The target is a transglycosylase SLT domain-containing protein from an uncultured Caudovirales phage.

Target sequence: MTAVLAMAVASVVANPVPEAWVDAVEHVESGGRNISGDKGKAAGVFQFWSVAWADCSKVRAKAGLPVHPYHKATDRKVAREYARTWLTYLRNRLTIEIGRPASAAETWLAYNLGLTGFKAVGYQWAFVPSDKFSKALTIQQLANKKK

Starting minibinder sequence: NEELQRQLRSLHAKIDKLLKKYGKLMKEKDPGYKFSSESVYNAIMASDEDKDDYARYVSDFKKVADKISALEYQN

All structures, and all verdicts on whether a change helps, harms or preserves binding, are computed rather than measured.

The first step makes the substitution S69V in helix 3 of the binder, and it is predicted to be beneficial. Ser69 only grazes the target's Ser103 and Gln140, whereas Val69 packs against both, probably because its branched, nonpolar side chain fills the space better. Elsewhere, binder Ser37 gains contact with target Phe127. Val69 is carried forward, and this variant becomes the best design so far, on which new steps build and against which they are judged.

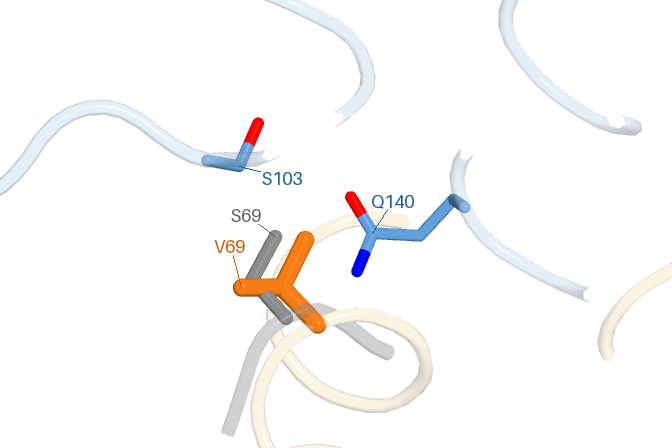
S69V beside target Ser103 and Gln140, with the old side chain gray, the new one orange and the target's residues blue. Only one of the repeated predictions is pictured each time, with dashes for its possible hydrogen bonds; only those that persist from model to model count as bonds in the text.

With H12I, in helix 1, the modelled interaction gets much weaker. The binder's His12 lies against target Ala126, Ser130 and Phe133 and forms a hydrogen bond to the backbone of Val128. The isoleucine variant cannot be placed reliably on the target. Isoleucine has neither a flat ring nor a side-chain hydrogen-bonding group, and either loss could matter.

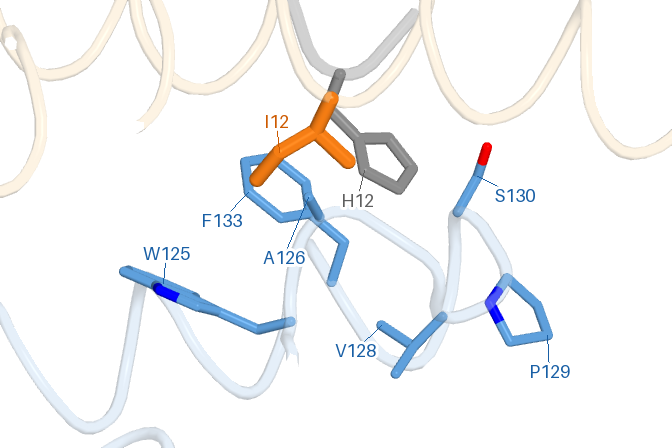
H12I overlaid on the earlier pose, with target Ala126, Val128, Ser130 and Phe133.

The next step combines H12W, F61Y and Q74D, and the predicted effect is strongly negative. No dependable binding arrangement emerges. In helix 3, binder Phe61 normally meets target Trp125, Ala126 and Phe133, partly sharing a surface with His12, while Gln74 has no lasting contact. Enlarging both rings may crowd this patch, though no single substitution can be blamed.

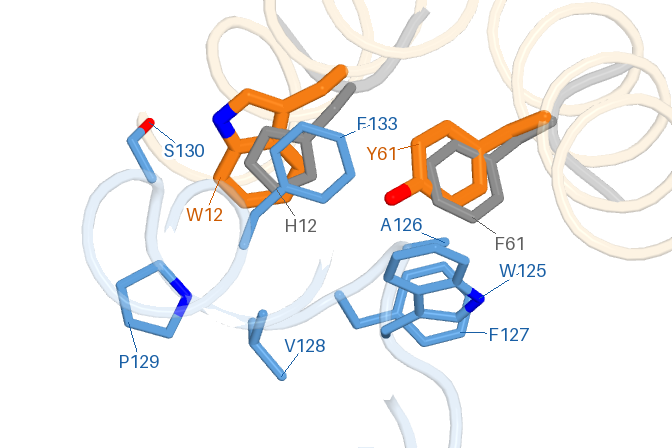
H12W and F61Y overlaid on the earlier pose, with target Trp125 through Ser130 and Phe133.

I15F, in helix 1, is predicted to be highly deleterious. Phe15 touches the same target residues as Ile15, Ala126 and Phe127, but binder Val58 loses target Phe127 and binder Val69 no longer packs against target Gln140. The larger ring plausibly keeps its own contacts at the expense of the fit of helix 3.

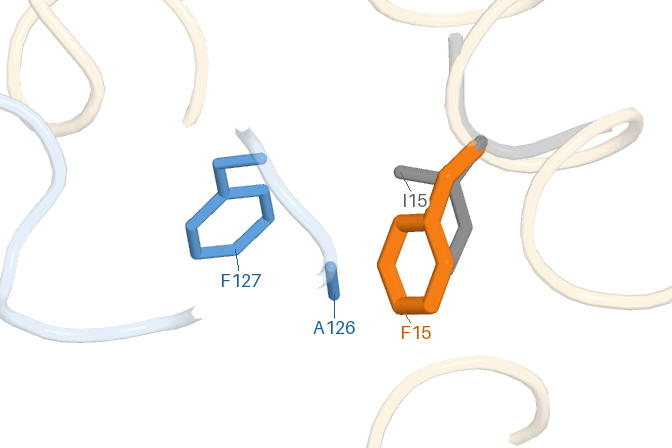
I15F beside target Ala126 and Phe127.

A design carrying R9S, A65L and E72Y is far less likely to bind, by the model. Beforehand, Arg9 in binder helix 1 rests on target Phe133 and Leu137, and Ala65 in helix 3 on target Trp125. Binder Glu72 forms hydrogen bonds to target Trp21 and Gln140 and, through its backbone, to Asn144. All these sites change together and the variant's placement is uncertain, so the cause remains open.

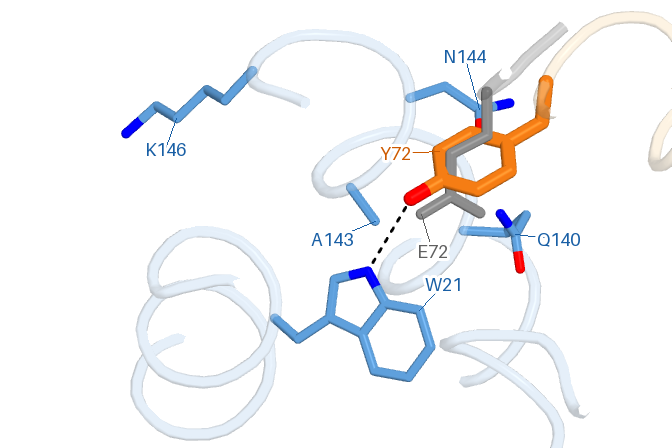
E72Y near target Trp21, Gln140 and Asn144.

E72L alone, near the end of helix 3, makes the modelled interaction weaker. Leu72 leans on target Asn144, but the glutamate's hydrogen bonds and its packing against target Trp21 are gone. This polar edge of the site appears to favor a hydrogen-bond acceptor over a hydrocarbon of similar size.

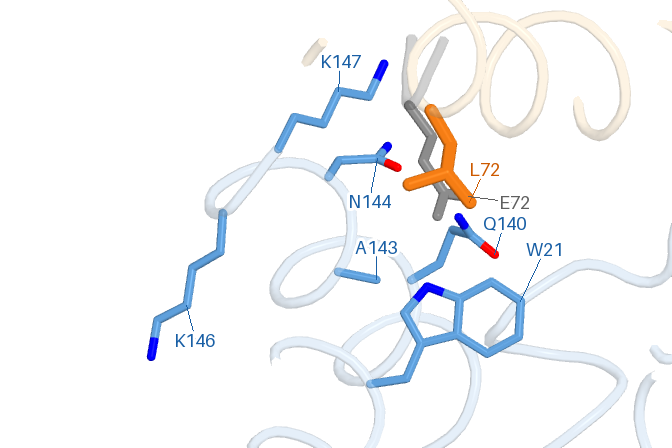
E72L with target Trp21, Gln140, Ala143 and Asn144.

For L8Y, in helix 1, the predicted effect is strongly negative. Binder Leu8 sits against the aromatic rings of target Trp125 and Phe133, and with tyrosine there the model finds no convincing complex. A longer, more rigid side chain with a polar tip may not fit this hydrophobic spot.

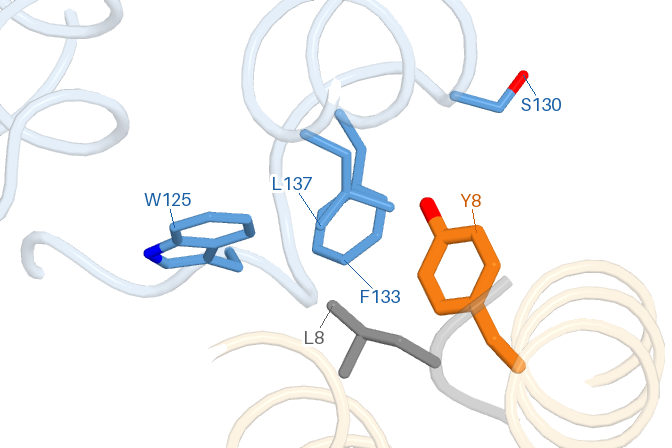
L8Y among target Trp125, Ser130, Phe133 and Leu137.

Together, H12N, S37F and Q74N are predicted to be highly deleterious. Ser37, in binder helix 2, ordinarily hydrogen-bonds to the backbone of target Ala120 and touches Val121 and Phe127, but the variant has no reliable pose to compare. Asparagine is polar yet lacks the ring of His12, which makes it a reasonable suspect given H12I, although this step does not isolate it.

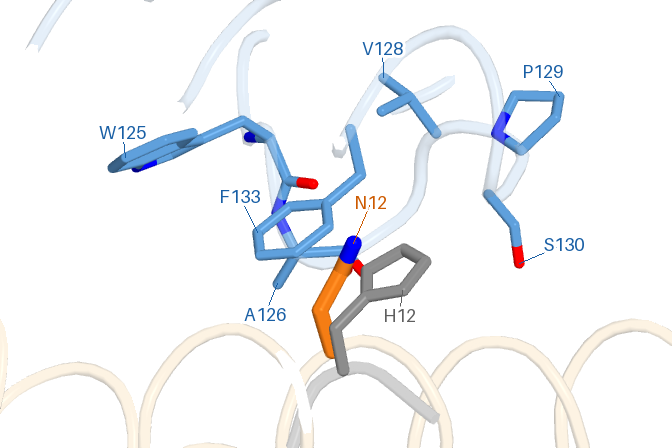
H12N overlaid on the earlier pose, near target Ala126, Val128, Ser130 and Phe133.

With L8Y, S36W and F61H, the design is much less likely to bind, by the model. Its position on the target is unresolved, as it is with L8Y alone. The step therefore says little about putting a more polar ring at binder position 61, or about enlarging Ser36, a binder loop residue that only brushes target Ala120.

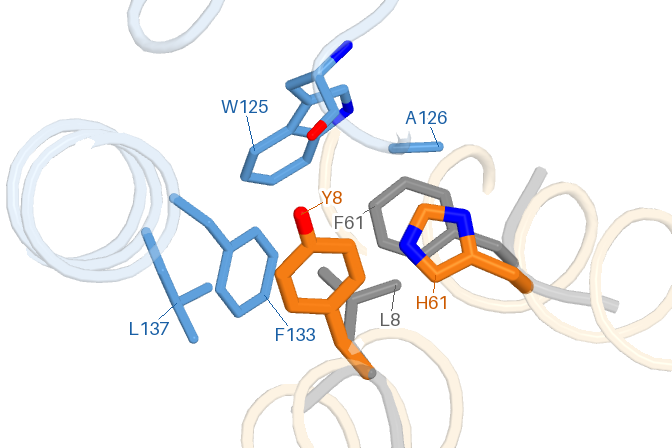
L8Y and F61H overlaid on the earlier pose, with target Trp125, Ala126, Phe133 and Leu137.

Combining L19F, E72L and Y73S makes the modelled interaction much weaker. In binder helix 1, Phe19 keeps the leucine's contact with target Phe127. Leu72 again gives up the glutamate's hydrogen bonds, and binder position 73 has no stable contact before or after. These contacts do not explain why the penalty exceeds that of E72L alone.

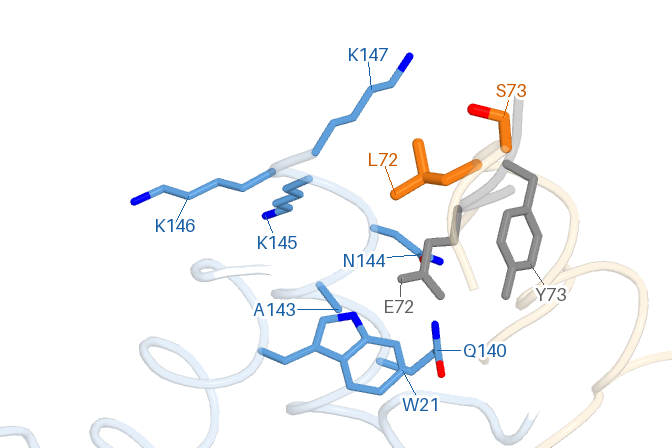
E72L and Y73S near target Trp21, Gln140 and Asn144.

D16P, L71Y and E72D together have a strongly negative predicted effect. Proline removes the hydrogen bond from binder Asp16 to target Ser130 and may distort helix 1. Tyr71, like Leu71, only skims target Asn144. Asp72 keeps the charge of glutamate but loses its hydrogen bonds, perhaps for lack of reach. Binder His12 gains a bond to the backbone of target Ala126, while binder Lys62 comes near the similarly charged target Arg100.

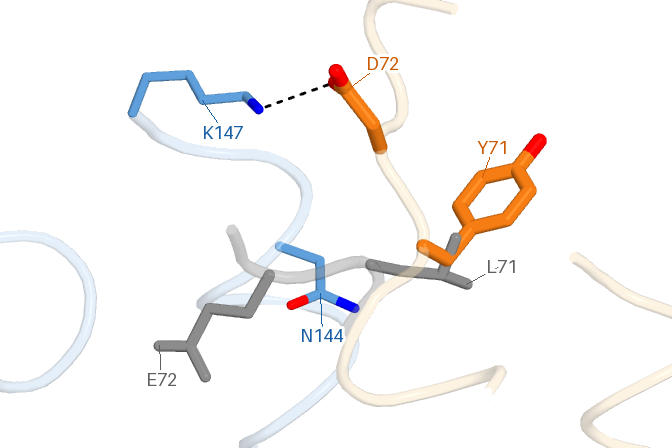
E72D and L71Y beside target Asn144 and Lys147, with the old binder overlaid on the new pose.

H12V is predicted to be highly deleterious. As with isoleucine, no trustworthy complex results. Every replacement tried for binder His12 accompanies a large predicted loss, and the single substitutions suggest that hydrophobic bulk cannot stand in for a ring that both packs and hydrogen-bonds.

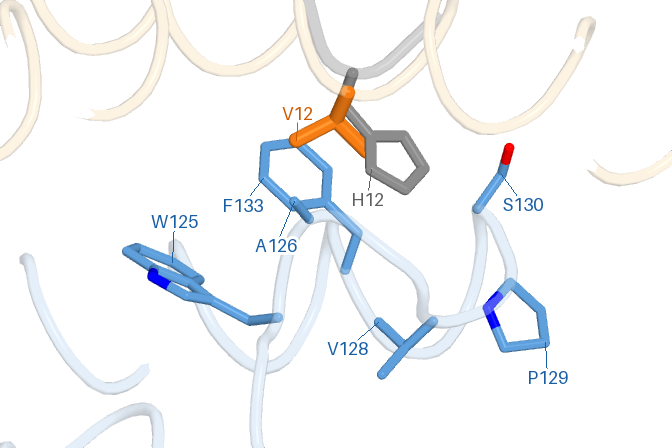
H12V overlaid on the earlier pose, among target Ala126, Val128, Ser130 and Phe133.

V69N leaves the design less likely to bind, by the model. Asn69 makes only glancing contact with target Arg100, Pro101, Ser103 and Gln140. New packing of binder Ile68 against target Gln140, and of binder Tyr73 against target Pro101, does not compensate. Since serine also sits loosely here, the position seems to prefer a compact nonpolar group.

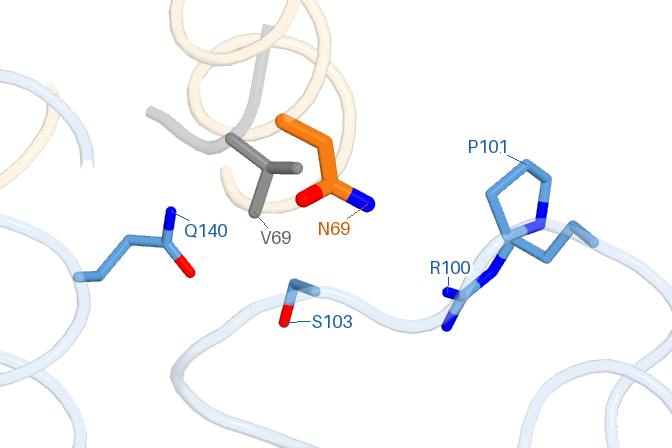
V69N with target Arg100, Pro101, Ser103 and Gln140.

L71K, in helix 3, is predicted to be neutral. Both side chains graze target Asn144, and lysine also brushes Lys147, so this position is probably peripheral. Packing is lost between binder Phe35 and target Val121 and between binder Val69 and target Gln140, without evident cost. The substitution is not kept.

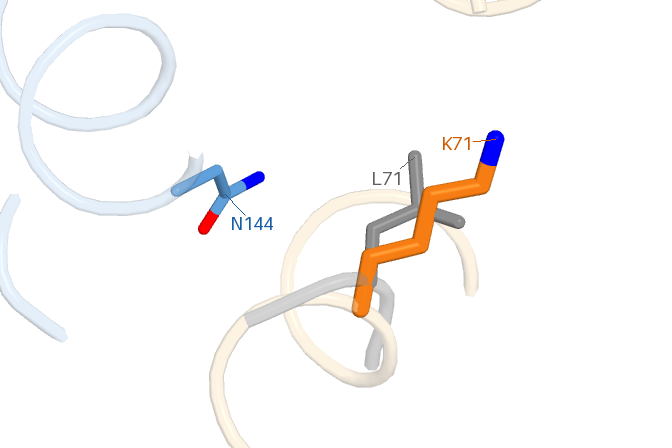
L71K beside target Asn144.

With S36L, S37I and Q74W, the modelled interaction gets far weaker. The binder cannot be positioned with confidence. Bulkier residues at both serines might disturb the junction of the loop and helix 2 near target Ala120, but their effects cannot be separated from each other or from Q74W.

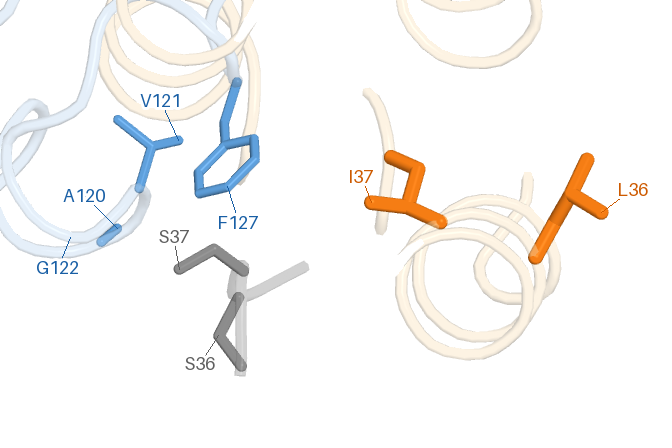
S37I and S36L overlaid on the earlier pose, with target Ala120, Val121, Gly122 and Phe127.

For L19F, L71R and E72L, the predicted effect is negative. Binder Phe19 still rests on target Phe127, but neither Arg71 nor Leu72 holds a steady contact. The result resembles E72L alone, consistent with the glutamate helping to secure the end of helix 3.

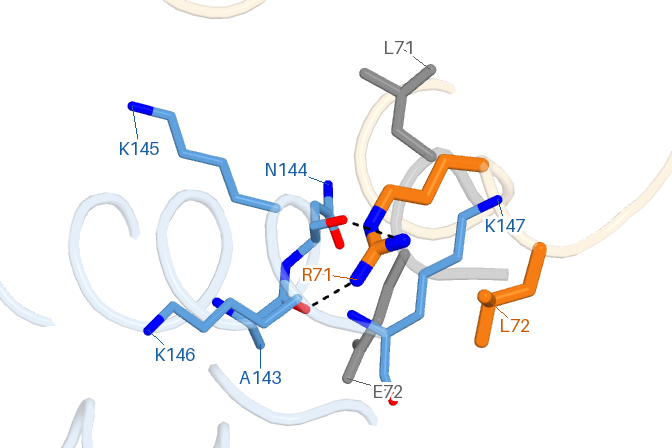
E72L and L71R near target Ala143 through Lys147, with the old binder overlaid on the new pose.

The combination of L8V, L19D and A65R is predicted to be deleterious. Binder Val8 keeps target Phe133 but trades Trp125 for Leu137, and the charged Asp19 scarcely reaches target Phe127. Binder Arg65 retains target Trp125 while bringing positive charge close to target Arg100. Some binder contacts at Phe35 and Ser37 also go. Poorer packing and repulsion may both contribute.

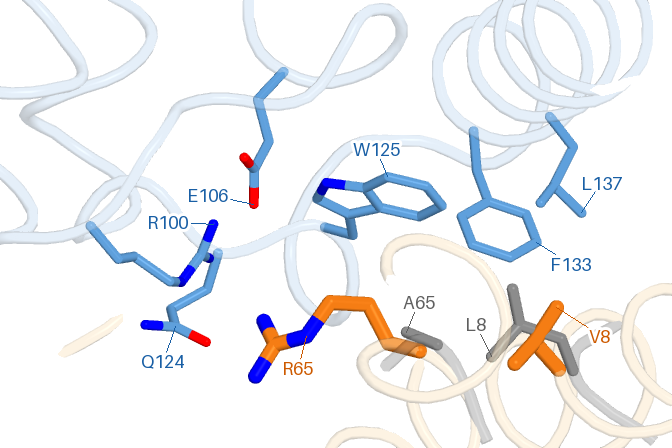
L8V and A65R with target Arg100, Trp125, Phe133 and Leu137.

Q5Y, L19Y and A65F together make the design far less likely to bind, by the model. In binder helix 1, Tyr5 still lies on target Leu137 and Gln141, but its hydrogen bond goes to Asn144 instead of Gln141, and Tyr19 keeps target Phe127. Binder Phe65 adds target Ser103 and Glu106 to Trp125. However, binder Phe35 and Ser37 lose contacts, suggesting that added bulk shifts the fit elsewhere.

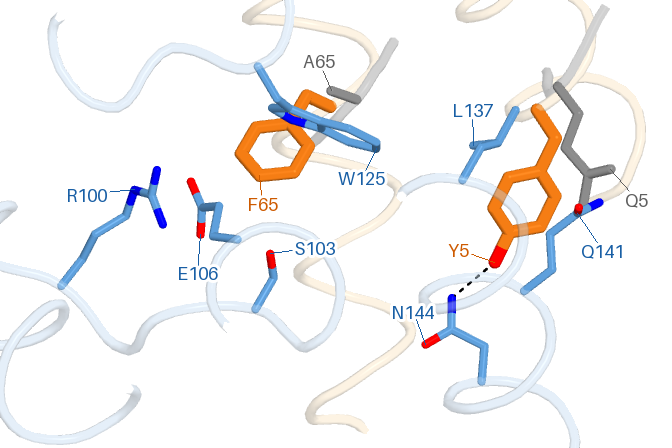
Q5Y and A65F with target Ser103, Glu106, Trp125, Leu137, Gln141 and Asn144.

With M26L, S37F and S39E, the modelled interaction gets stronger. Binder Phe37 gives up the serine's hydrogen bonds to target Ala120 but keeps contact with Val121 and Phe127, while binder Phe35 loses Val121. An aromatic ring may suit this hydrophobic patch, and its earlier poor showing may reflect the accompanying H12N. Binder positions 26 (helix 1) and 39 (helix 2) have no steady target contact but could act indirectly, so credit belongs to the set, and all three are kept.

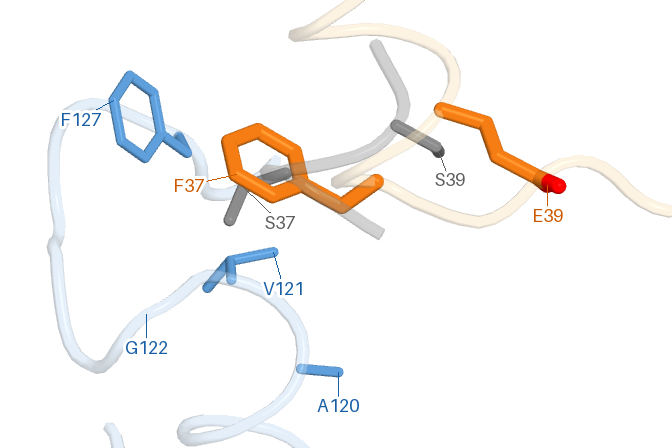
S37F and S39E with target Ala120, Val121, Gly122 and Phe127.

The best design overall carries M26L, S37F, S39E and S69V. Its interface is modelled with confidence, and it is predicted to be far more likely to bind than the start.

Final sequence: NEELQRQLRSLHAKIDKLLKKYGKLLKEKDPGYKFSFEEVYNAIMASDEDKDDYARYVSDFKKVADKIVALEYQN

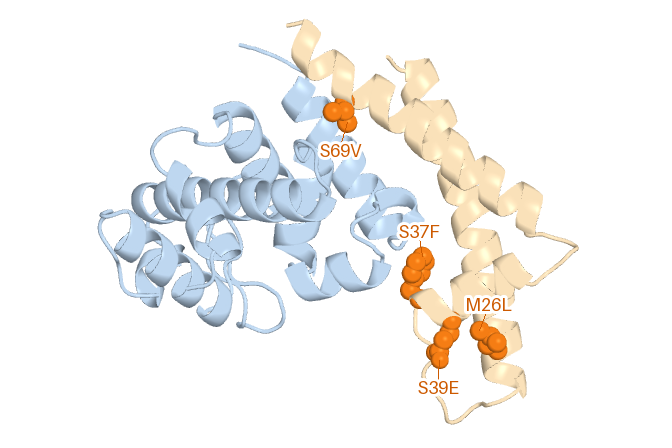
The whole final complex, with the target pale blue, the binder pale orange and side chains that differ from the start as orange spheres.

The predictions favor a binder that covers the target's Trp125, Ala126, Phe127 and Phe133 with closely fitting nonpolar side chains. On the binder, the clearest preferences are leucine at 8, isoleucine at 15 and histidine at 12, which adds a hydrogen bond to the target backbone. Binder Leu19, Val58, Phe61 and Ala65 complete this surface, with Gln5, Arg9 and Asp16 alongside, though none is tested alone. In helix 3, the model prefers compact, nonpolar Val69 against target Ser103 and Gln140, and Glu72 for hydrogen bonds to target Trp21 and Gln140. Binder Phe37 is favored in company with Leu26 and Glu39.

The predictions argue against replacing binder His12, putting aromatic rings at 8 or 15, making 69 polar, or stripping 72 of its carboxylate. More tentatively, they discourage proline in helix 1 and positive charge near target Arg100.